# A nanobody against an Arc-like protein

The target is the activity-regulated cytoskeleton-associated protein-like sequence of Bacillus rossius redtenbacheri.

Target: MTLPEFTGQAHEDPGKFTWTCRDRLTRFAVPLNEWTERVSERLRGSALDWWGMIGEFEMEWDDFVVRFEGRFDCARARAQCQRTLFCHPQAADEHVEMFIRNKVRLHRRLVPGGHIGAALGVVVELMVPELRLFLQSATGRGLEDFVQLAKEVDHDLRSLRRQRSYPAQR

Starting nanobody, numbered sequentially along the chain: QVQLQESGGGLVQAGGSLRLSCAASGTSLSSLDVGWYRQAPGKERELVAGISSNGNIYYADSVKSRFTISRDNAKNTVYLQMNSLKPEDTAVYYCAAFRFSRTPYIYWGQGTQVTVSS

Co-folded model of the target and the binder:
Amino acid sequence: MTLPEFTGQAHEDPGKFTWTCRDRLTRFAVPLNEWTERVSERLRGSALDWWGMIGEFEMEWDDFVVRFEGRFDCARARAQCQRTLFCHPQAADEHVEMFIRNKVRLHRRLVPGGHIGAALGVVVELMVPELRLFLQSATGRGLEDFVQLAKEVDHDLRSLRRQRSYPAQR
Amino acid sequence: QVQLQESGGGLVQAGGSLRLSCAASGTSLSSLDVGWYRQAPGKERELVAGISSNGNIYYADSVKSRFTISRDNAKNTVYLQMNSLKPEDTAVYYCAAFRFSRTPYIYWGQGTQVTVSS
Repeated sequence: MTLPEFTGQAHEDPGKFTWTCRDRLTRFAVPLNEWTERVSERLRGSALDWWGMIGEFEMEWDDFVVRFEGRFDCARARAQCQRTLFCHPQAADEHVEMFIRNKVRLHRRLVPGGHIGAALGVVVELMVPELRLFLQSATGRGLEDFVQLAKEVDHDLRSLRRQRSYPAQR
Repeated sequence: QVQLQESGGGLVQAGGSLRLSCAASGTSLSSLDVGWYRQAPGKERELVAGISSNGNIYYADSVKSRFTISRDNAKNTVYLQMNSLKPEDTAVYYCAAFRFSRTPYIYWGQGTQVTVSS
């Protein structure tokens, strides 16, 4: 049995984390009174720091979830998620696949059941301009097709930049 | 005592829609976390959607954008709206309600069959 980890980053959906843990713990018939302890061992980064300040060995799962959501899915946390989704463009050194996947995770966190085309629309608006030019008409694709196309375009653009770096003299 | 009853399953052609209902008696679903699970023949039971007592919602990647979970507290019922159904959605669908305080327990329904023909 493998439980996911949670580090507290904005693209990490706290609800997805707790529900995935619930699914795994139920599937493997883990006693309900052991759930908090098992899941707390998977906390990393700021989530681990938080747990170190407030954690109790005998905390019931529903109390854990309420406190966890209160820290990582409160109005302030969700507002930060919204700002990250809509207002943080692709950094010049950010890998295009990770950029796309993080934005899609942010959108899915904010809009449960939302359509992938809407998420990709946000992605395209925030991509570096060179990629946006080629990908703005591709938001009707599925996620994996879009990611593959974006990686191919990014690779081609990087190849063109290397060609332009040739010395003018032979 | 506490009972969960699923309904709304059936046979539907691919691309069709069904709405599953999970009605509770003997407890209030408004204070419980509720999940929809499915089990296809020869496969393990998997979580497809969940709704917490606080209204937080989860969907598995395989059903995202096609399924919608909701709760009607006045009817003590949780729904799963399933659109754009595919043959791989064929399974018995179960609702589960989770109680963690005092004497922890998971209430399971009997299940409802969903069959999607190609």

All structures here are modelled, so every effect on binding is a prediction and not a measurement.

## The aromatic residues of CDR2 and CDR3

Is a mutant with Y to E at position 58 and F to I at position 100 predicted to strengthen or weaken binding? Predicted to weaken it. In the starting nanobody, our first template, Y58 of CDR2 rests on the target's K16 and W19, while F100 of CDR3 lies against its L32, W35, W61 and D62. Without these rings no reliable pose emerges, though neither substitution can be blamed alone.

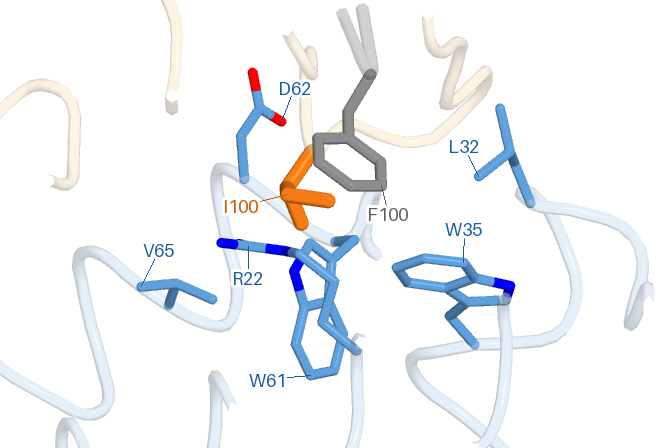
F to I at position 100, overlaid on the template's pose near R22, L32, W35, W61, D62 and V65, with the old side chain gray, the new one orange and target residues blue. The close-ups each come from a single predicted structure, whose polar contacts are dashed; some don't hold up in repeat predictions, and the text doesn't count them.

Is F to Y at position 100 likely to strengthen binding? Yes, likely. Tyrosine keeps the phenylalanine's contacts and adds a hydrogen bond to the target's R22. The hydroxyl seems to supply a polar anchor while the ring still covers the hydrophobic patch. This mutant becomes the template.

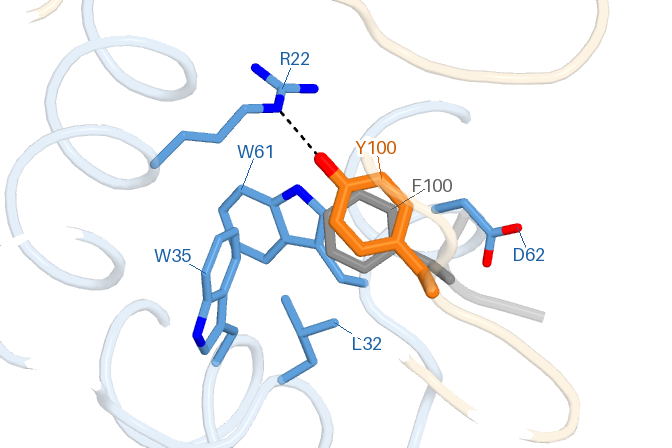
F to Y at position 100, with the target's R22, L32, W35, W61 and D62.

## CDR1 and CDR2 around the target's W19

What is the predicted verdict on G to K at position 35 with S to G at position 52: tighter, looser or the same? Much looser. G35 in CDR1 and S52 in CDR2 only graze the target's W19, yet the mutant cannot be placed with confidence. A long lysine may not fit, or glycine may loosen CDR2; the pair leaves this open.

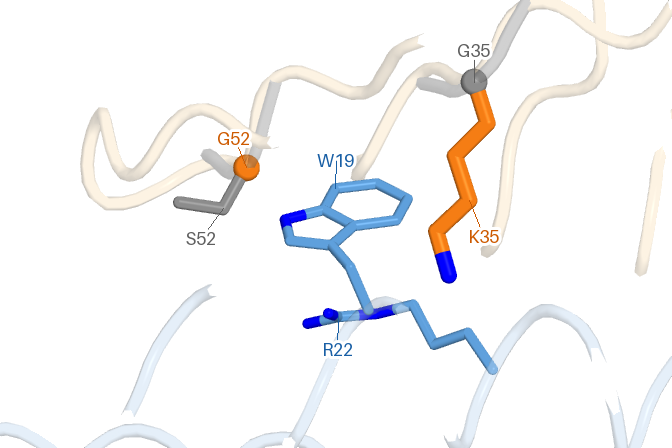
G to K at position 35 and S to G at position 52, overlaid on the template's pose near the target's W19 and R22.

Would you expect N to D at position 56 to destabilise the complex? Yes, it is likely destabilised. In the template, this CDR2 asparagine hydrogen-bonds to the target's W19. Aspartate has much the same shape but puts a negative charge near the target's E69 and D73, so repulsion is the probable cost.

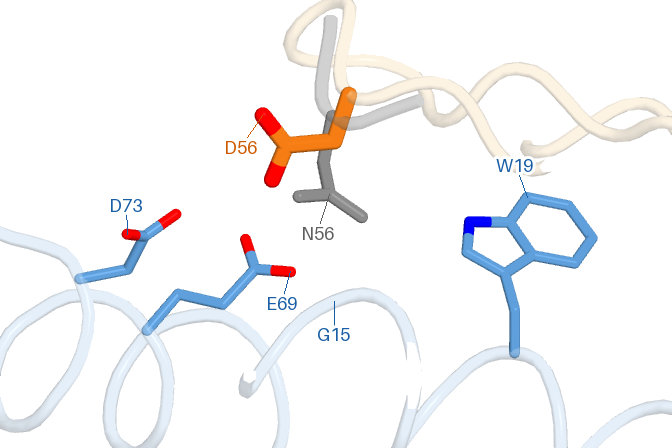
N to D at position 56, with the target's G15, W19, E69 and D73.

Does Y to N at position 58 enhance predicted affinity over the template? No, it diminishes it. Asparagine still reaches the target's K16 and W19, so the partners are unchanged. Presumably a small polar amide covers the lysine's carbon chain and the tryptophan's ring less well than tyrosine does.

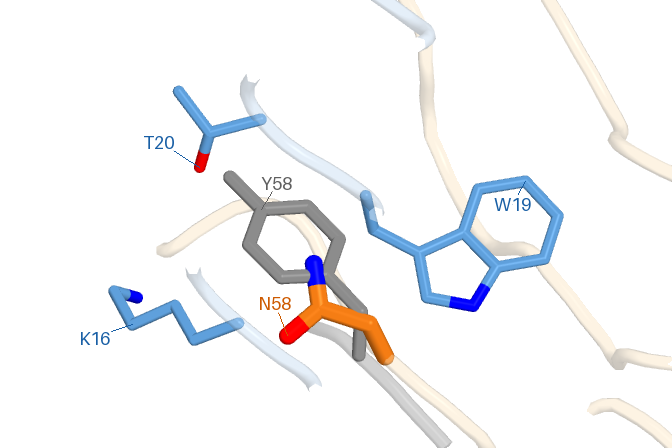
Y to N at position 58, with the target's K16, W19 and T20.

Is I to V at position 51 predicted to strengthen or weaken binding? Neither; predicted binding stays about the same. Both residues just brush the target's W19 from CDR2, so trimming a methyl group seems to matter little. The template keeps I51.

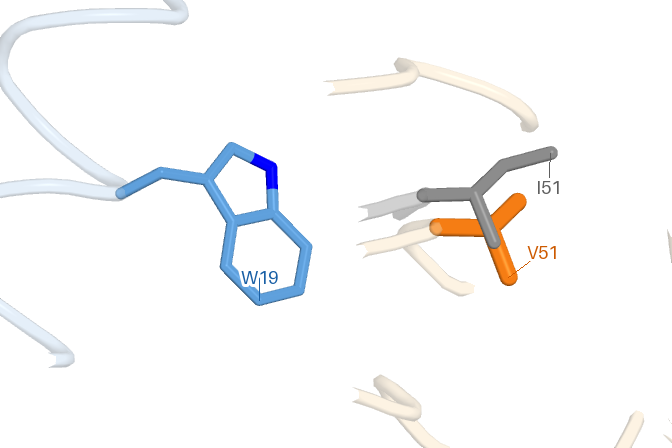
I to V at position 51, with the target's W19.

Is V to P at position 34 likely to strengthen binding? No, it probably weakens it greatly. V34 in CDR1 has only marginal contact with the target's W19, but with proline the model finds no convincing pose. Proline restricts the backbone and lacks an amide hydrogen, so it may distort the support for the binder's neighbouring D33, which pairs with the target's R22.

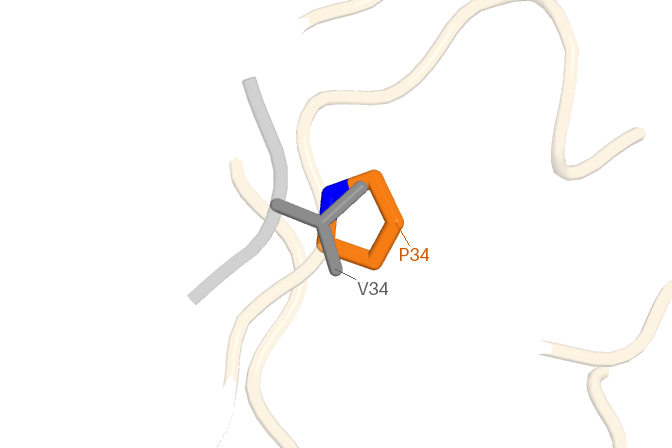
V to P at position 34, with no target residue close enough to be drawn.

## CDR3 and the adjoining loops

Does I to P at position 106 make predicted binding tighter, looser or the same? About the same. The CDR3 isoleucine leans on the target's L32, whereas proline meets T26 in a shifted pose. The binder gains contacts with the target's R22, E69 and G15, but its F98, P104 and W108 let go of W35, L32 and T26, respectively. These changes appear to cancel, and I106 stays.

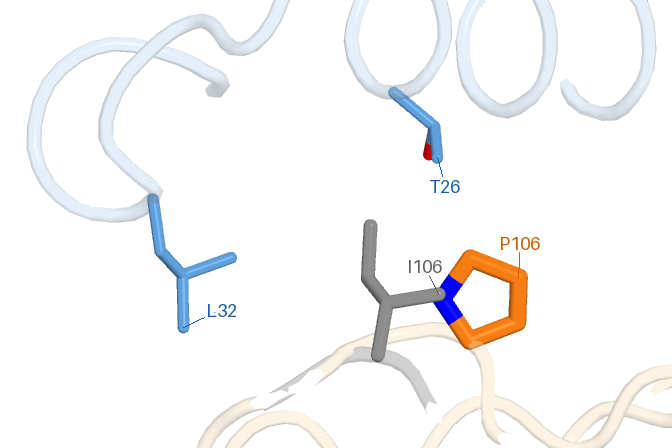
I to P at position 106, with the target's T26 and L32.

Would you expect V to I at position 34 with S to R at position 53 to destabilise the complex? No, it is likely stabilised. I34 grazes the target's W19 just as valine does. In CDR2, S53 has no lasting partner, while R53 forms a salt bridge with the target's D62. The binder's N54 and N56 also gain hydrogen bonds to the target's E69 and D73, although its P104, I106 and W108 lose contacts.

A positive charge facing this acidic surface is an appealing explanation, but neither substitution is tested alone. Both join the template.

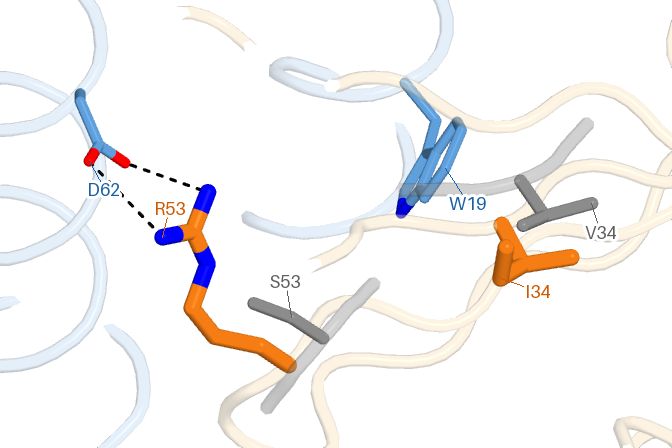
S to R at position 53 and V to I at position 34, with the target's W19 and D62.

Does F to S at position 98 enhance predicted affinity? No, it diminishes it sharply. F98 in CDR3 sits against the target's W19 and R22, and with serine there is no dependable pose. Removing the ring probably leaves a gap in the middle of the interface.

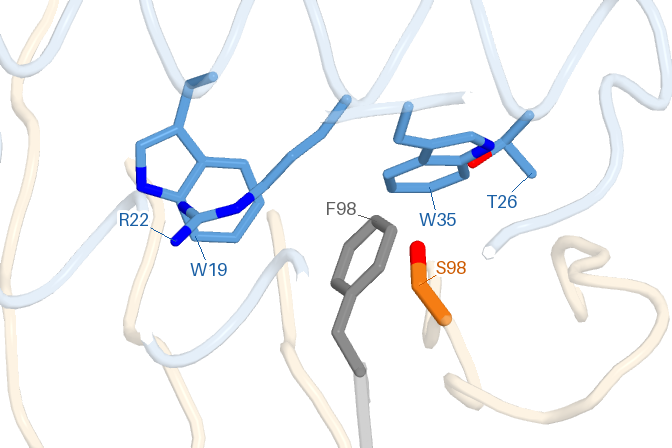
F to S at position 98, with the target's W19, R22, T26 and W35.

Is Y to T at position 105 predicted to strengthen or weaken binding? Predicted to weaken it. In this template, Y105 of CDR3 lies against the target's L32 and W35 and hydrogen-bonds to the backbone of its V30. Threonine merely skims L32, apparently too short to replace those contacts. Elsewhere, the binder's N56 swaps the target's D73 for E69, its P104 regains L32, and its Y58 and S65 lose contacts.

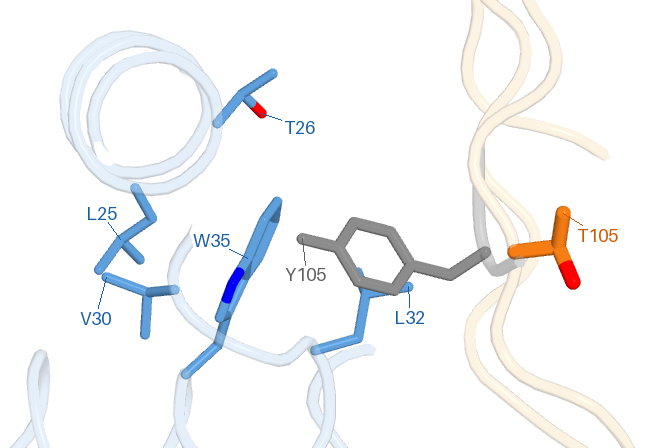
Y to T at position 105, with the target's L25, T26, V30, L32 and W35.

Is I to S at position 34 with S to T at position 52 likely to strengthen binding? No, it probably weakens it greatly, and the mutant has no trustworthy pose. In the template, I34 is at the fringe of the target's W19, and S52 hydrogen-bonds to its E69. Serine may deprive CDR1 of hydrophobic support, or threonine's extra methyl may crowd that bond. The two effects cannot be separated.

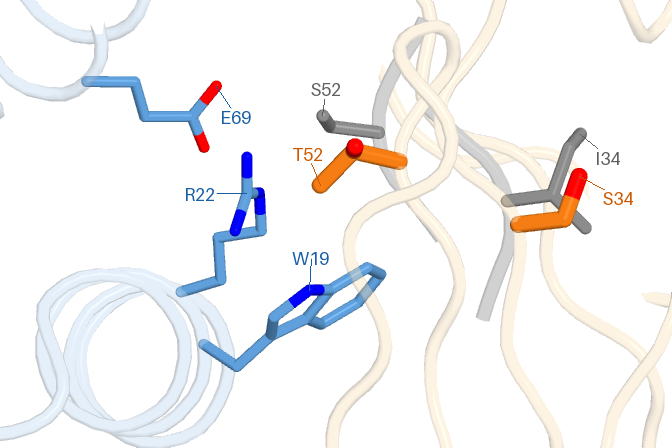
S to T at position 52 and I to S at position 34, with the target's W19, R22 and E69.

## The surface from the target's W19 to W35

What is the predicted verdict on F to W at position 98: tighter, looser or the same? Tighter. Tryptophan keeps the contacts with the target's W19 and R22 and extends to T26, where it also makes a hydrogen bond. The binder's Y37 now bonds to the target's D23, and its R102 pairs backbone to backbone with L32, while its D33, N54 and Y100 each give up some contact.

Taken with the serine mutant, this suggests a site that rewards a large ring. W98 is carried into the template.

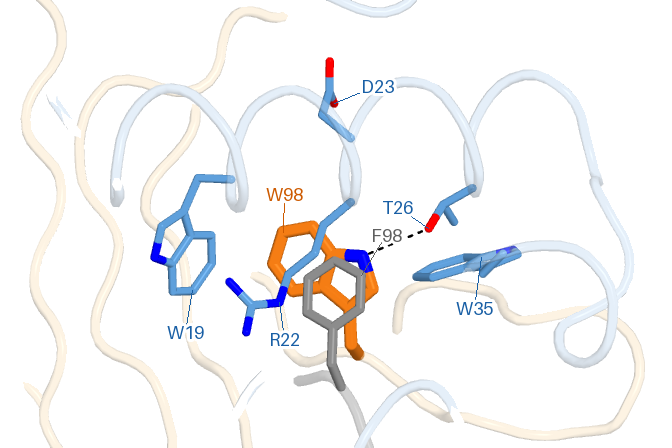
F to W at position 98, with the target's W19, R22, D23, T26 and W35.

Would you expect Y to P at position 105 to destabilise the complex? No, stability likely stays about the same. In the current template Y105 only brushes the target's T26, so there may be less to lose than in the threonine mutant. Proline settles against the target's W35, while the binder's R102, T103 and P104 lose contacts with its L32 and A29. The template keeps Y105.

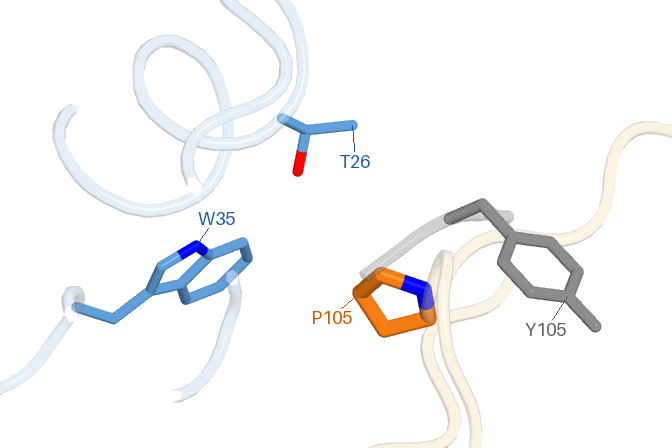
Y to P at position 105, with the target's T26 and W35.

Does Y to F at position 100 enhance predicted affinity? No, it diminishes it greatly. The ring still meets the target's L32 and W35, but the hydrogen bond to R22 is gone. Farther off, the binder's D61 loses a salt bridge with the target's K16, and its Y37 and N56 lose packing contacts. This reversal supports the idea that the hydroxyl helps seat the binder.

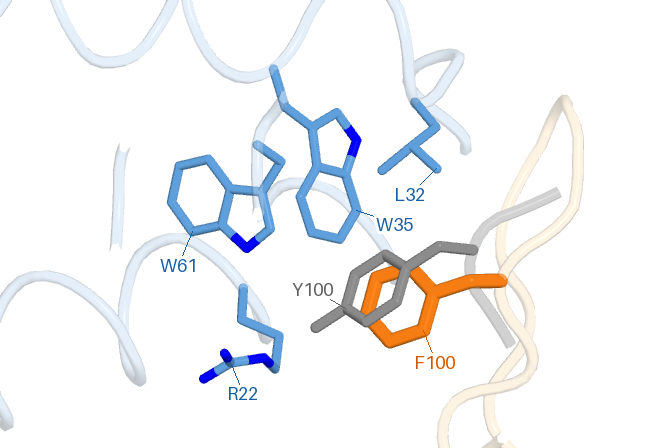
Y to F at position 100, with the target's R22, L32, W35 and W61.

Is G to Y at position 50 predicted to strengthen or weaken binding? Predicted to weaken it severely. G50 in CDR2 makes only slight contact with the target's W19, and the tyrosine mutant yields no credible pose. Glycine probably leaves room for that tryptophan, which a bulky ring would crowd out.

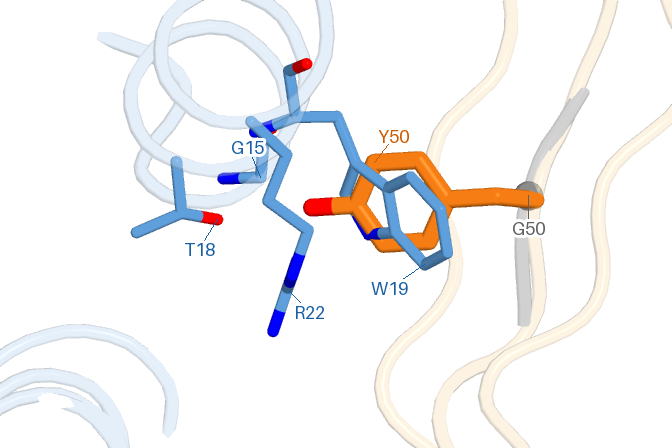
G to Y at position 50, overlaid on the template's pose near the target's G15, T18, W19 and R22.

Is Y to D at position 100 likely to strengthen binding? No, it probably weakens it. Aspartate gives up the bond to the target's R22 and the ring's packing, hovering near its L32 and acidic E60 and D62. The pose shifts: the binder's W98 trades the target's R22 for W35, and its R102 and T103 lose contacts. Both size and charge look unsuitable, though the contacts do not explain why phenylalanine's predicted loss is larger.

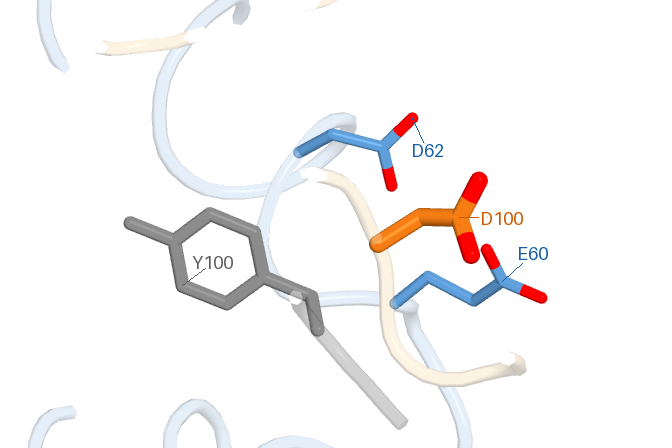
Y to D at position 100, with the template overlaid on the new pose near the target's E60 and D62.

## The interface as a whole

The best design carries V to I at position 34, S to R at position 53, F to W at position 98 and F to Y at position 100. It is predicted to bind far better than the starting nanobody, with moderate confidence in the modelled interface.

Final nanobody: QVQLQESGGGLVQAGGSLRLSCAASGTSLSSLDIGWYRQAPGKERELVAGISRNGNIYYADSVKSRFTISRDNAKNTVYLQMNSLKPEDTAVYYCAAWRYSRTPYIYWGQGTQVTVSS

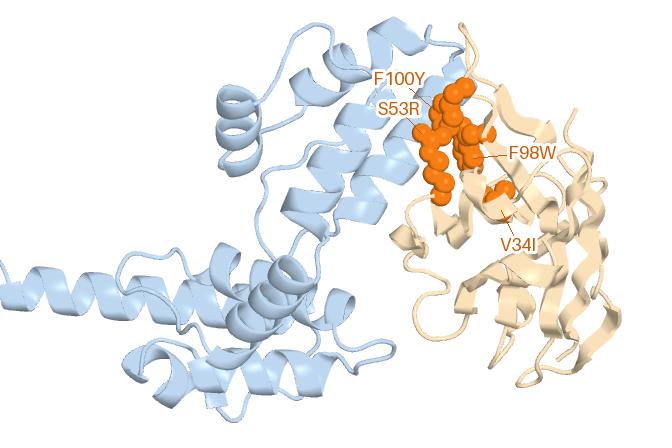
The whole final complex, with the target pale blue, the binder pale orange and the side chains that differ from the start as orange spheres.

The predictions favor aromatic side chains along the target's helical surface, ideally with a hydrogen-bonding group. The binder's W98 covers the target's W19, R22 and T26, its Y100 links R22 to the L32 and W35 patch, and its Y58 rests on G15, K16 and W19.

Around these rings, the model pairs opposite charges. The binder's D33, E44, D61 and K64 meet the target's R22, R27, K16 and D13, respectively, although none is varied here. The binder's R53, favored together with I34, meets the target's D62, and a neutral N56 suits the area around its E69 and D73.

The predictions argue against shrinking the binder's rings at 58, 98 or 100, dropping the hydroxyl at 100, or putting aspartate at 56 or 100. They also disfavor a bulky ring at 50 and proline at 34, positions where even slight contact with the target leaves no guarantee of freedom to substitute.